# Tuning an antibody against a DUF2239 family protein

The target is a DUF2239 family protein from Pseudomonadota, possibly just one domain of it.

Target sequence: VRFLGQQPLHEVRQRQRRSQSGRARQAQERAYHFMNAMAGDLPGFEEATRALFAGDREGFAERIAGWPTDVREHAAWLASDGES

Starting antibody Fv: VH: QVQLQESGPGLVKPSETLSLTCTVSGGSISNKNDLWGWIRQPPGKGLEWIGSILVIGFEKYNPSLKSRVTISVDTSKNQFSLKMNSMTAADTAVYYCARAGTLYDSSGRKVSGNAFDYWGQGTLVTVSS VL: QSALTQPPSVSGAPGQRVAISCTGSSAYIGKDKRVHWYQQLPRTAPKLLIYGNSNRPSGVPDRFSGSQSGTSASLVITGLQPEDEADYFCQSSDSSTLVLVFGTGTKVTVL

The predicted pose of the binder on its target:
Amino acid sequence: VRFLGQQPLHEVRQRQRRSQSGRARQAQERAYHFMNAMAGDLPGFEEATRALFAGDREGFAERIAGWPTDVREHAAWLASDGES
Amino acid sequence: QVQLQESGPGLVKPSETLSLTCTVSGGSISNKNDLWGWIRQPPGKGLEWIGSILVIGFEKYNPSLKSRVTISVDTSKNQFSLKMNSMTAADTAVYYCARAGTLYDSSGRKVSGNAFDYWGQGTLVTVSS
Amino acid sequence: QSALTQPPSVSGAPGQRVAISCTGSSAYIGKDKRVHWYQQLPRTAPKLLIYGNSNRPSGVPDRFSGSQSGTSASLVITGLQPEDEADYFCQSSDSSTLVLVFGTGTKVTVL
Repeated sequence: VRFLGQQPLHEVRQRQRRSQSGRARQAQERAYHFMNAMAGDLPGFEEATRALFAGDREGFAERIAGWPTDVREHAAWLASDGES
Repeated sequence: QVQLQESGPGLVKPSETLSLTCTVSGGSISNKNDLWGWIRQPPGKGLEWIGSILVIGFEKYNPSLKSRVTISVDTSKNQFSLKMNSMTAADTAVYYCARAGTLYDSSGRKVSGNAFDYWGQGTLVTVSS
Repeated sequence: QSALTQPPSVSGAPGQRVAISCTGSSAYIGKDKRVHWYQQLPRTAPKLLIYGNSNRPSGVPDRFSGSQSGTSASLVITGLQPEDEADYFCQSSDSSTLVLVFGTGTKVTVL
């Protein structure tokens, strides 16, 4: 059993996976809060939200395609964890 | 109940930078759904939106002012701030901070965006030598 | 020049109806746009009066109503009261750029 420097290797890998999953969830939550503030009464908001939290990137992009450009681009950027 | 209060200098010399702070009480600036804005009103004239920010980092500015305006948030002090560079006499105005929260219609549907439901009392900023 | 135009003033006697127009291009007022209205009593901050074209916040009397048709929005005050003497501003945003614009303002005078 090794930590980090002294942590068990299994826990480091689990922590890395949980960190990636947690990062994805945090990106989805940030995108949601932005969308709720800026797009909550735009057409397709509910469907976009469902696609967002389902991890359906193609469906999400389709649902927001008609939104104002600044809103759409920023929502997509947040949802992708800033990786664009 | 949410309350907003502007603070900062009432007199600014031409070419200097205005720095104003809005202190939020009765609510949290950390709310990720709320839009925090600055609006100004020259004496005897109408309202002009300066800019708005979400705590998650999204910000938008009036295009006519964008080159010299910055809005920032300090969640530890429950405050947000306005900096405006290169002040001139034309910038003399009452400056308001305001919040645009999520509102709902009678059917429970969101009316998102841009309706400022809470305002500070305003602070007069005079630009004079 | 503001993208949202209002008459500079309107007046009415107590109990009468007054209407304030707010007109602009389809970038600001139209089918999928939202117009908000603010009341500014003398020497005070603006107060949200109507949001999303026609909704009233809690505490706003039902003699205030808002509507939107075409590229025009309207605020109507029925049963005009002396305390309604104030400046009224409409506000919208460009849904593409999110740039917010206030109307030119209307002074309501109670005769």

Numbering runs sequentially along each chain. All structures and binding changes here come from computation, with nothing measured.

The heavy chain makes most of the starting contacts. Its CDR-H1 meets target H33, CDR-H2 covers target F34, A37, D70 and H74, and CDR-H3 hydrogen-bonds along the target from N36 to D41. Light-chain R34 pairs with target D41, while light-chain L98 rests on target M38 and V71.

Each variant is made from, and compared with, the best design so far: the parent.

## 1. Is heavy-chain K32L/I56T a tighter or looser binder than the starting design?

Prediction: tighter. In CDR-H1, lysine touches only target H33, whereas leucine also packs against R30, plausibly avoiding charge repulsion. In CDR-H2, threonine trades isoleucine's contact with target F34 for a hydrogen bond to H74 and packing on L78. Either mutation could be responsible, and both are carried forward.

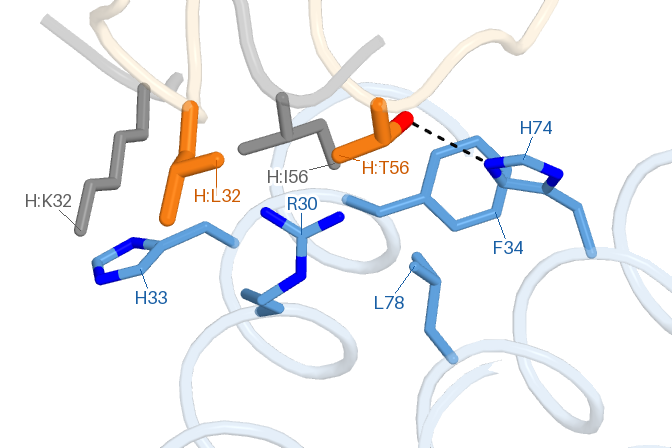
Heavy-chain K32L/I56T near target R30, H33, F34, H74 and L78, with old side chains gray, new ones orange and target residues blue. In every panel, a dashed line is a polar contact in that particular model; the text counts only contacts that most of the models share.

## 2. Would you call heavy-chain L32F with light-chain T97P stronger or weaker?

Prediction: weaker. Phenylalanine keeps leucine's contacts with target R30 and H33, and the CDR-L3 proline, like threonine, only grazes target D70. Neighboring light-chain L98 gains a backbone hydrogen bond to target D70 but leaves P68 and V71, so the cost may lie in either chain.

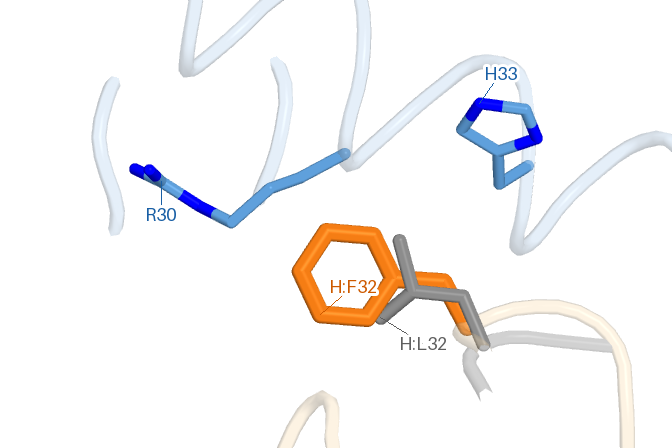
Heavy-chain L32F beside target R30 and H33.

## 3. Would I regret ordering heavy-chain L32Q/T56E?

Prediction: probably, as binding gets worse. Glutamine holds target H33 but gives up R30. Glutamate still hydrogen-bonds to target H74 but loses threonine's contact with L78. Both changes plausibly sacrifice useful nonpolar packing.

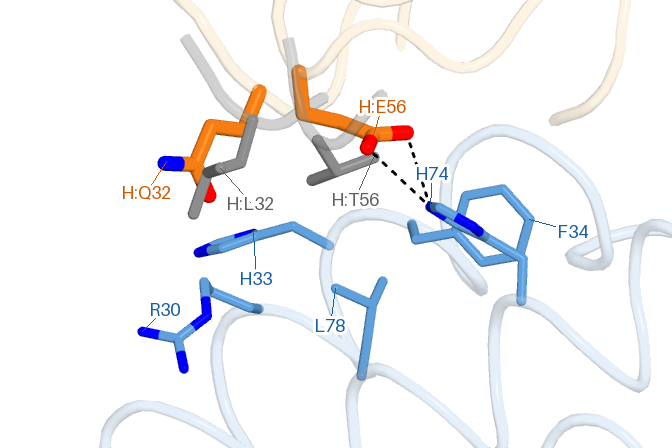
Heavy-chain L32Q/T56E near target R30, H33, H74 and L78.

## 4. True or false: heavy-chain F58L binds less tightly than the parent?

Prediction: true, by a wide margin. This CDR-H2 phenylalanine spans target F34, M38, D70, V71 and H74, while leucine reaches only F34 and H74. Being hydrophobic is apparently not enough, and the broad ring seems needed to fill the space.

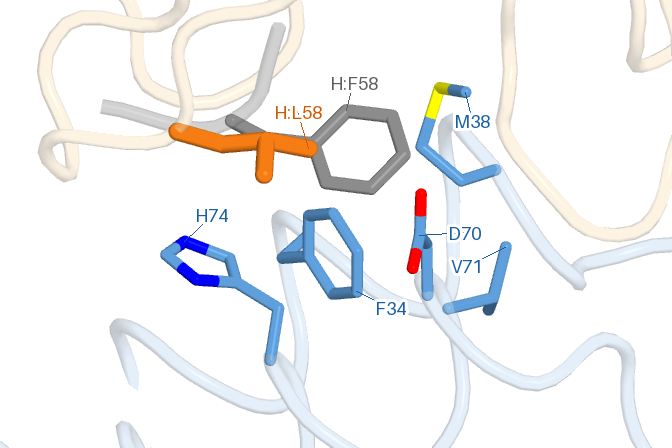
Heavy-chain F58L among target F34, M38, D70, V71 and H74.

## 5. Is heavy-chain N33D/N114K worse at binding than the parent?

Prediction: no, it's better. In CDR-H1, aspartate keeps asparagine's hydrogen bond and packing with target H33, and its charge may suit the histidine. In CDR-H3, lysine skims target A37 and M38, much as asparagine skims M38. Target D41 gains a hydrogen bond from heavy-chain S112 but loses its salt bridge to light-chain R34. The contacts leave the gain unexplained, and both mutations join the parent.

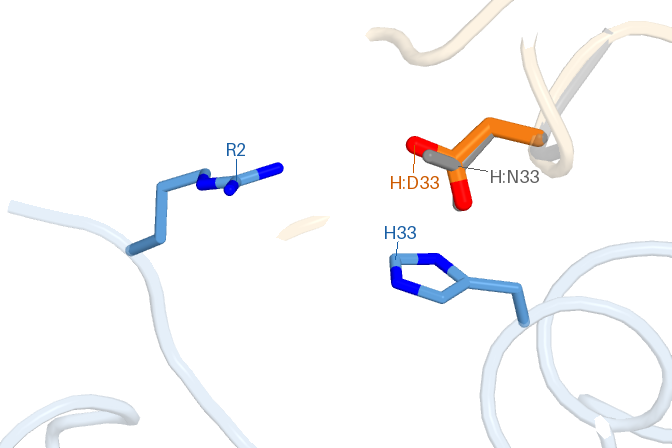
Heavy-chain N33D with target R2 and H33, the old binder laid onto the new pose.

## 6. Does heavy-chain L32R bind more tightly or more loosely?

Prediction: more loosely. Arginine hydrogen-bonds to target H33 but loses leucine's packing on R30, perhaps through repulsion. The antibody shifts, and heavy-chain T56 lets go of target H74 and L78. New CDR-H3 salt bridges to target D41 and E46 do not make up the difference.

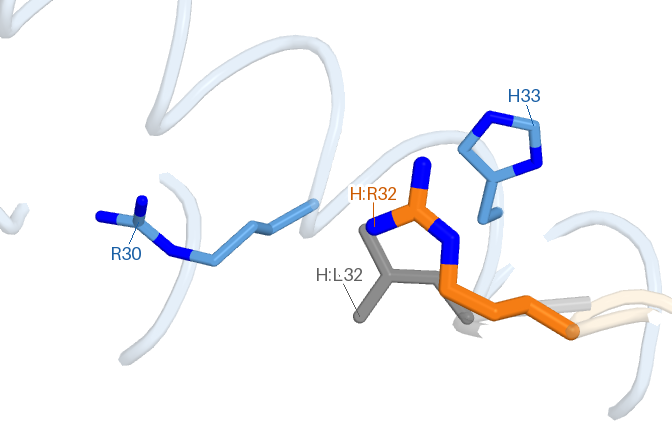
Heavy-chain L32R beside target R30 and H33.

## 7. Would heavy-chain L32R/T56S give a stronger or weaker binder?

Prediction: weaker. Arginine again bonds to target H33 without packing on R30, and the pose moves. Serine retains a hydroxyl but holds neither of threonine's partners, target H74 and L78. Since arginine alone also disrupts those contacts, serine's share is unclear.

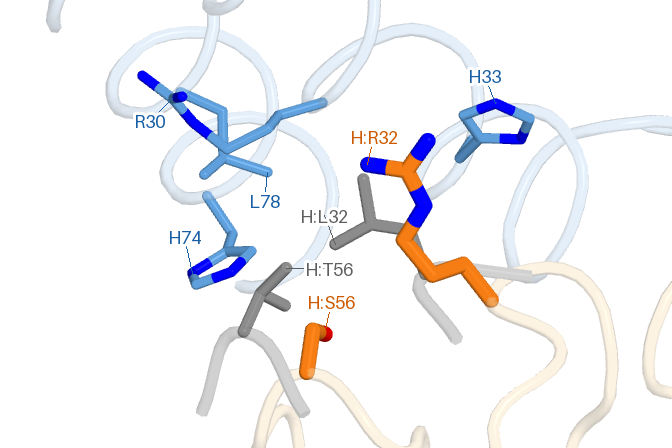
Heavy-chain L32R/T56S near target R30, H33, H74 and L78.

## 8. Is heavy-chain F58S/S112T an order I'd regret?

Prediction: probably, as binding gets much worse. The variant has no reliable docked structure, so its contacts cannot be read. In the parent, heavy-chain S112 in CDR-H3 bonds to target D41, and threonine adds bulk there. Removing the ring at heavy-chain 58 is the likelier cause, given the leucine result.

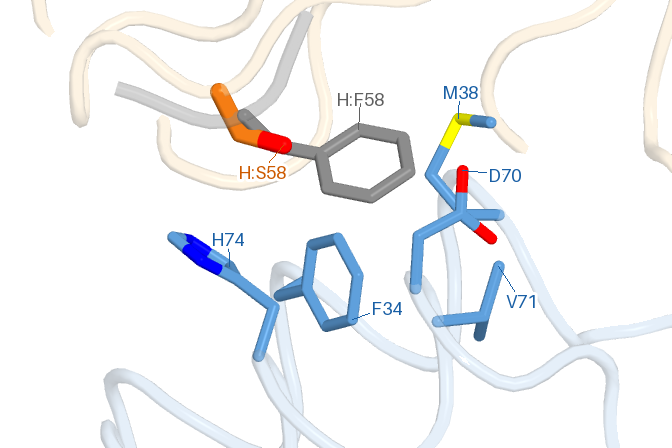
Heavy-chain F58S laid onto the parent's pose, among target F34, M38, D70, V71 and H74.

## 9. True or false: heavy-chain L32N loosens binding?

Prediction: true, and greatly. Asparagine hardly reaches target R30 and H33, where leucine packs. The antibody repositions, and heavy-chain T56 loses target H74 and L78. The two are similar in size, which suggests that leucine's nonpolar surface matters.

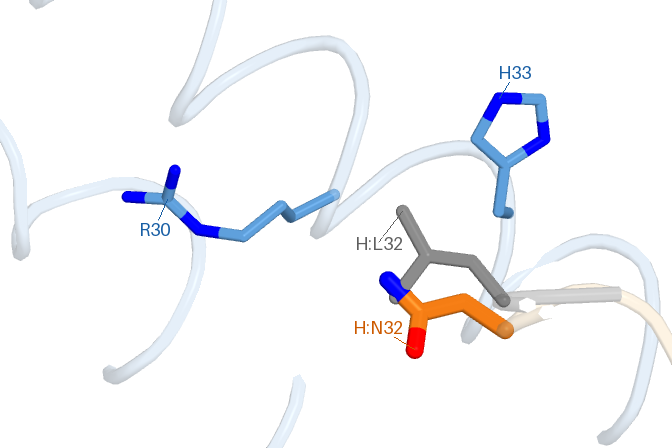
Heavy-chain L32N beside target R30 and H33.

## 10. Is heavy-chain L54Q with light-chain S95D worse than the parent?

Prediction: yes, far worse. In CDR-H2, leucine packs on target F34 and M38, while glutamine keeps only F34. In CDR-L3, aspartate brushes target P68, where serine has no stable contact. The pose shifts, and neither mutation can be singled out.

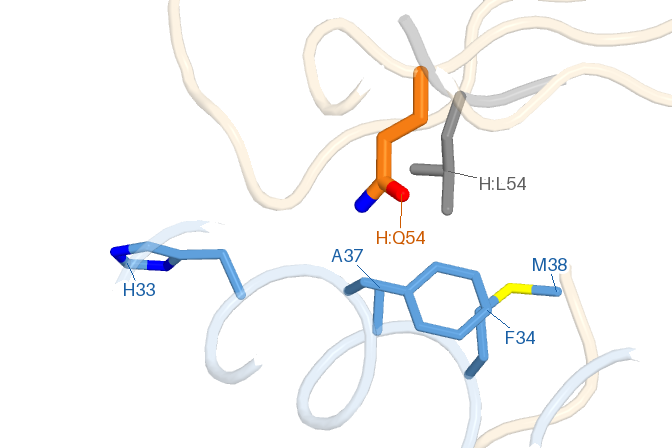
Heavy-chain L54Q near target H33, F34, A37 and M38.

## 11. Is heavy-chain L54H a tighter or looser binder?

Prediction: tighter. Histidine also keeps target F34 and drops M38, so that lost contact alone cannot explain the glutamine result. Heavy-chain L35 now packs on target A37 and M38, and heavy-chain T102 bonds to target N36, though heavy-chain S112 loses its bond to target D41. A compact ring may suit F34 while letting neighbors settle. This becomes the parent.

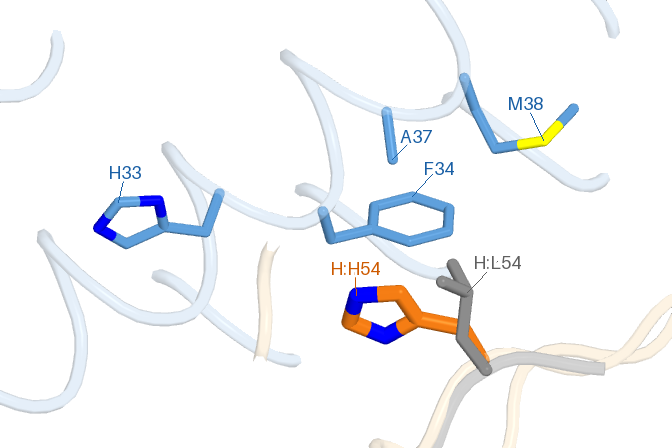
Heavy-chain L54H near target H33, F34, A37 and M38.

## 12. Would you expect heavy-chain H54W/G57Q to be stronger or weaker?

Prediction: much weaker. Tryptophan extends beyond target F34 to H33 and L78, while glutamine loses glycine's faint contact with H74. Heavy-chain T56 comes off target L78, and heavy-chain T102 loses its bond to target N36. The larger ring may crowd the site, or CDR-H2 may resist glutamine in place of glycine.

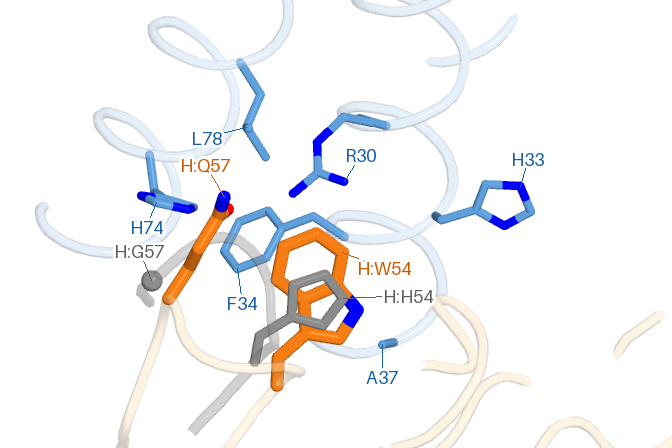
Heavy-chain H54W/G57Q near target H33, F34, H74 and L78.

## 13. Would I regret ordering heavy-chain L35A/K114N?

Prediction: probably, as binding declines. In CDR-H1, alanine loses leucine's packing on target A37 and M38. In the current parent, heavy-chain K114 bonds to target M38's backbone and forms a salt bridge with D41, and asparagine does neither. Either loss could matter.

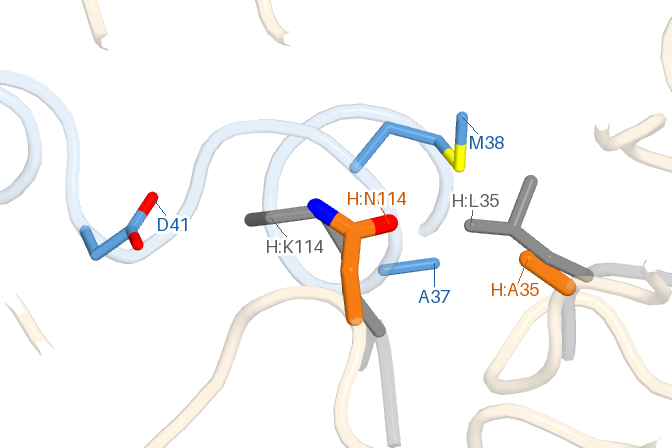
Heavy-chain L35A/K114N near target A37, M38 and D41.

## 14. True or false: heavy-chain L32M/G57P binds less tightly?

Prediction: false, binding is roughly equal. Methionine, also nonpolar and flexible, reproduces leucine's packing on target R30 and H33. With proline, glycine's faint touch on target H74 becomes a backbone hydrogen bond, while heavy-chain K110 loses target N36. The parent stays.

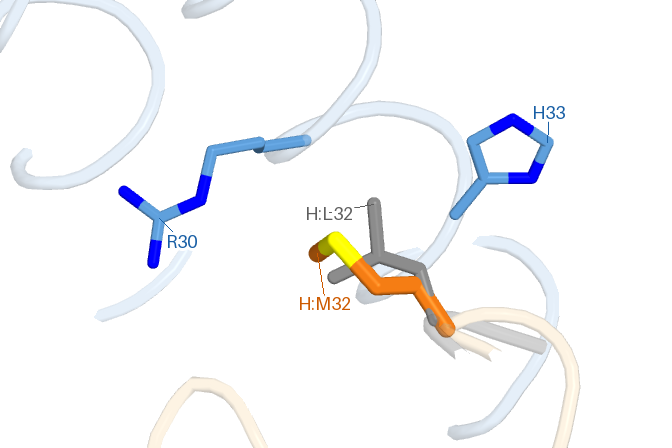
Heavy-chain L32M beside target R30 and H33.

## 15. Is heavy-chain L35V worse at binding?

Prediction: no, it's comparable. Valine covers target A37 and M38 as leucine does, so a smaller branched side chain seems sufficient for this nonpolar patch. The parent keeps leucine.

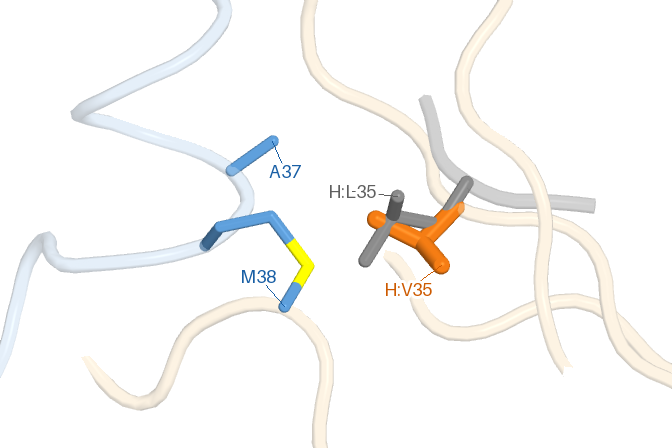
Heavy-chain L35V beside target A37 and M38.

## 16. Is heavy-chain K110D with light-chain R34N tighter or looser?

Prediction: neither, affinity about matches the parent. In CDR-H3, lysine bonds to target N36 and packs on N36 and G40, whereas aspartate only skims R2 and N36. In CDR-L1, arginine and asparagine alike just graze target D41. Both positions look tolerant, though the changes could offset each other. Neither is kept.

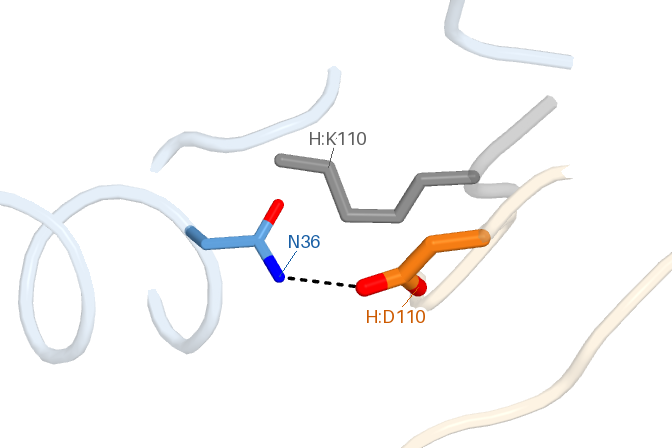
Heavy-chain K110D beside target N36, the old binder laid onto the new pose.

## 17. Would heavy-chain L32E/T56H make a stronger or weaker binder?

Prediction: weaker. Glutamate might seem a natural partner for target R30, yet it packs only on H33. Histidine keeps target L78, reaches R30 and bonds to H74 through the backbone. Heavy-chain D33 loses packing on target H33, and heavy-chain T102 loses its bond to target N36. Giving up leucine is a plausible cause, though not isolated here.

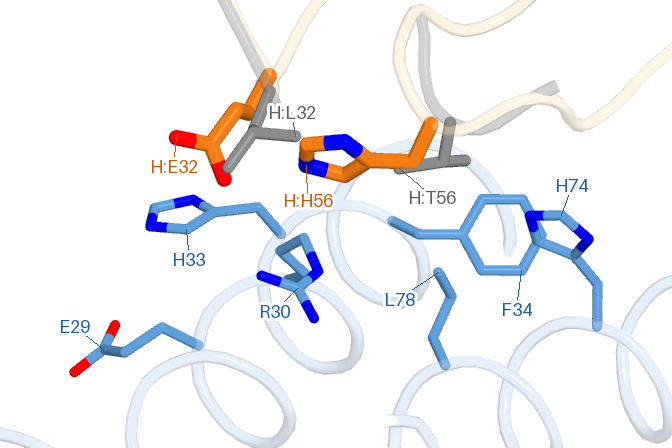
Heavy-chain L32E/T56H near target R30, H33, H74 and L78.

## 18. Would I regret ordering heavy-chain K60T with light-chain S96T?

Prediction: probably, as binding gets worse. The CDR-H2 lysine packs on target M38 and forms a salt bridge with D70, while the short, neutral threonine does neither. In CDR-L3, serine and threonine both just brush target P68, and light-chain L98 trades target L42 for V71. Losing lysine is the likelier explanation.

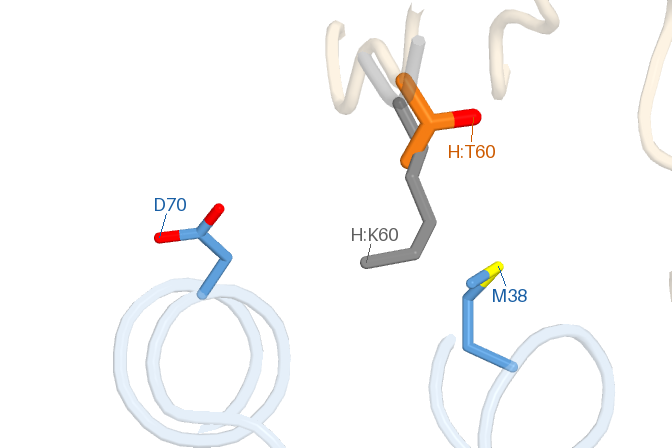
Heavy-chain K60T near target M38 and D70.

## The final design

The best design is variant 11, carrying heavy-chain K32L/N33D/L54H/I56T/N114K. It has a confidently modeled interface and is predicted to bind far better than the start.

Final sequence: VH: QVQLQESGPGLVKPSETLSLTCTVSGGSISNLDDLWGWIRQPPGKGLEWIGSIHVTGFEKYNPSLKSRVTISVDTSKNQFSLKMNSMTAADTAVYYCARAGTLYDSSGRKVSGKAFDYWGQGTLVTVSS VL: QSALTQPPSVSGAPGQRVAISCTGSSAYIGKDKRVHWYQQLPRTAPKLLIYGNSNRPSGVPDRFSGSQSGTSASLVITGLQPEDEADYFCQSSDSSTLVLVFGTGTKVTVL

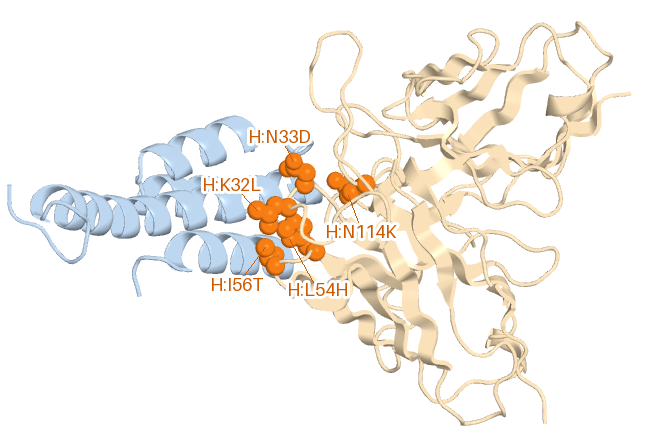
The final complex, with the target pale blue, the binder pale orange and side chains that differ from the start as orange spheres.

## What this target wants

The predictions favor a core of well-fitted packing. Heavy-chain 58 wants phenylalanine between target F34, M38, V71 and H74. Heavy-chain 32 wants leucine, or perhaps methionine, against target R30 and H33. Histidine at heavy-chain 54 suits target F34, and leucine or valine at heavy-chain 35 covers target A37 and M38.

Around that core, the favored design places heavy-chain T56 at target H74 and L78, heavy-chain D33 at target H33, and heavy-chain K60 and K114 opposite target D70 and D41. These were only changed in pairs, so their individual value is less certain.

The predictions most clearly argue against shrinking heavy-chain 58 or putting polar or charged side chains at heavy-chain 32. They also suggest caution with tryptophan or glutamine at heavy-chain 54, and with new contacts that displace existing packing.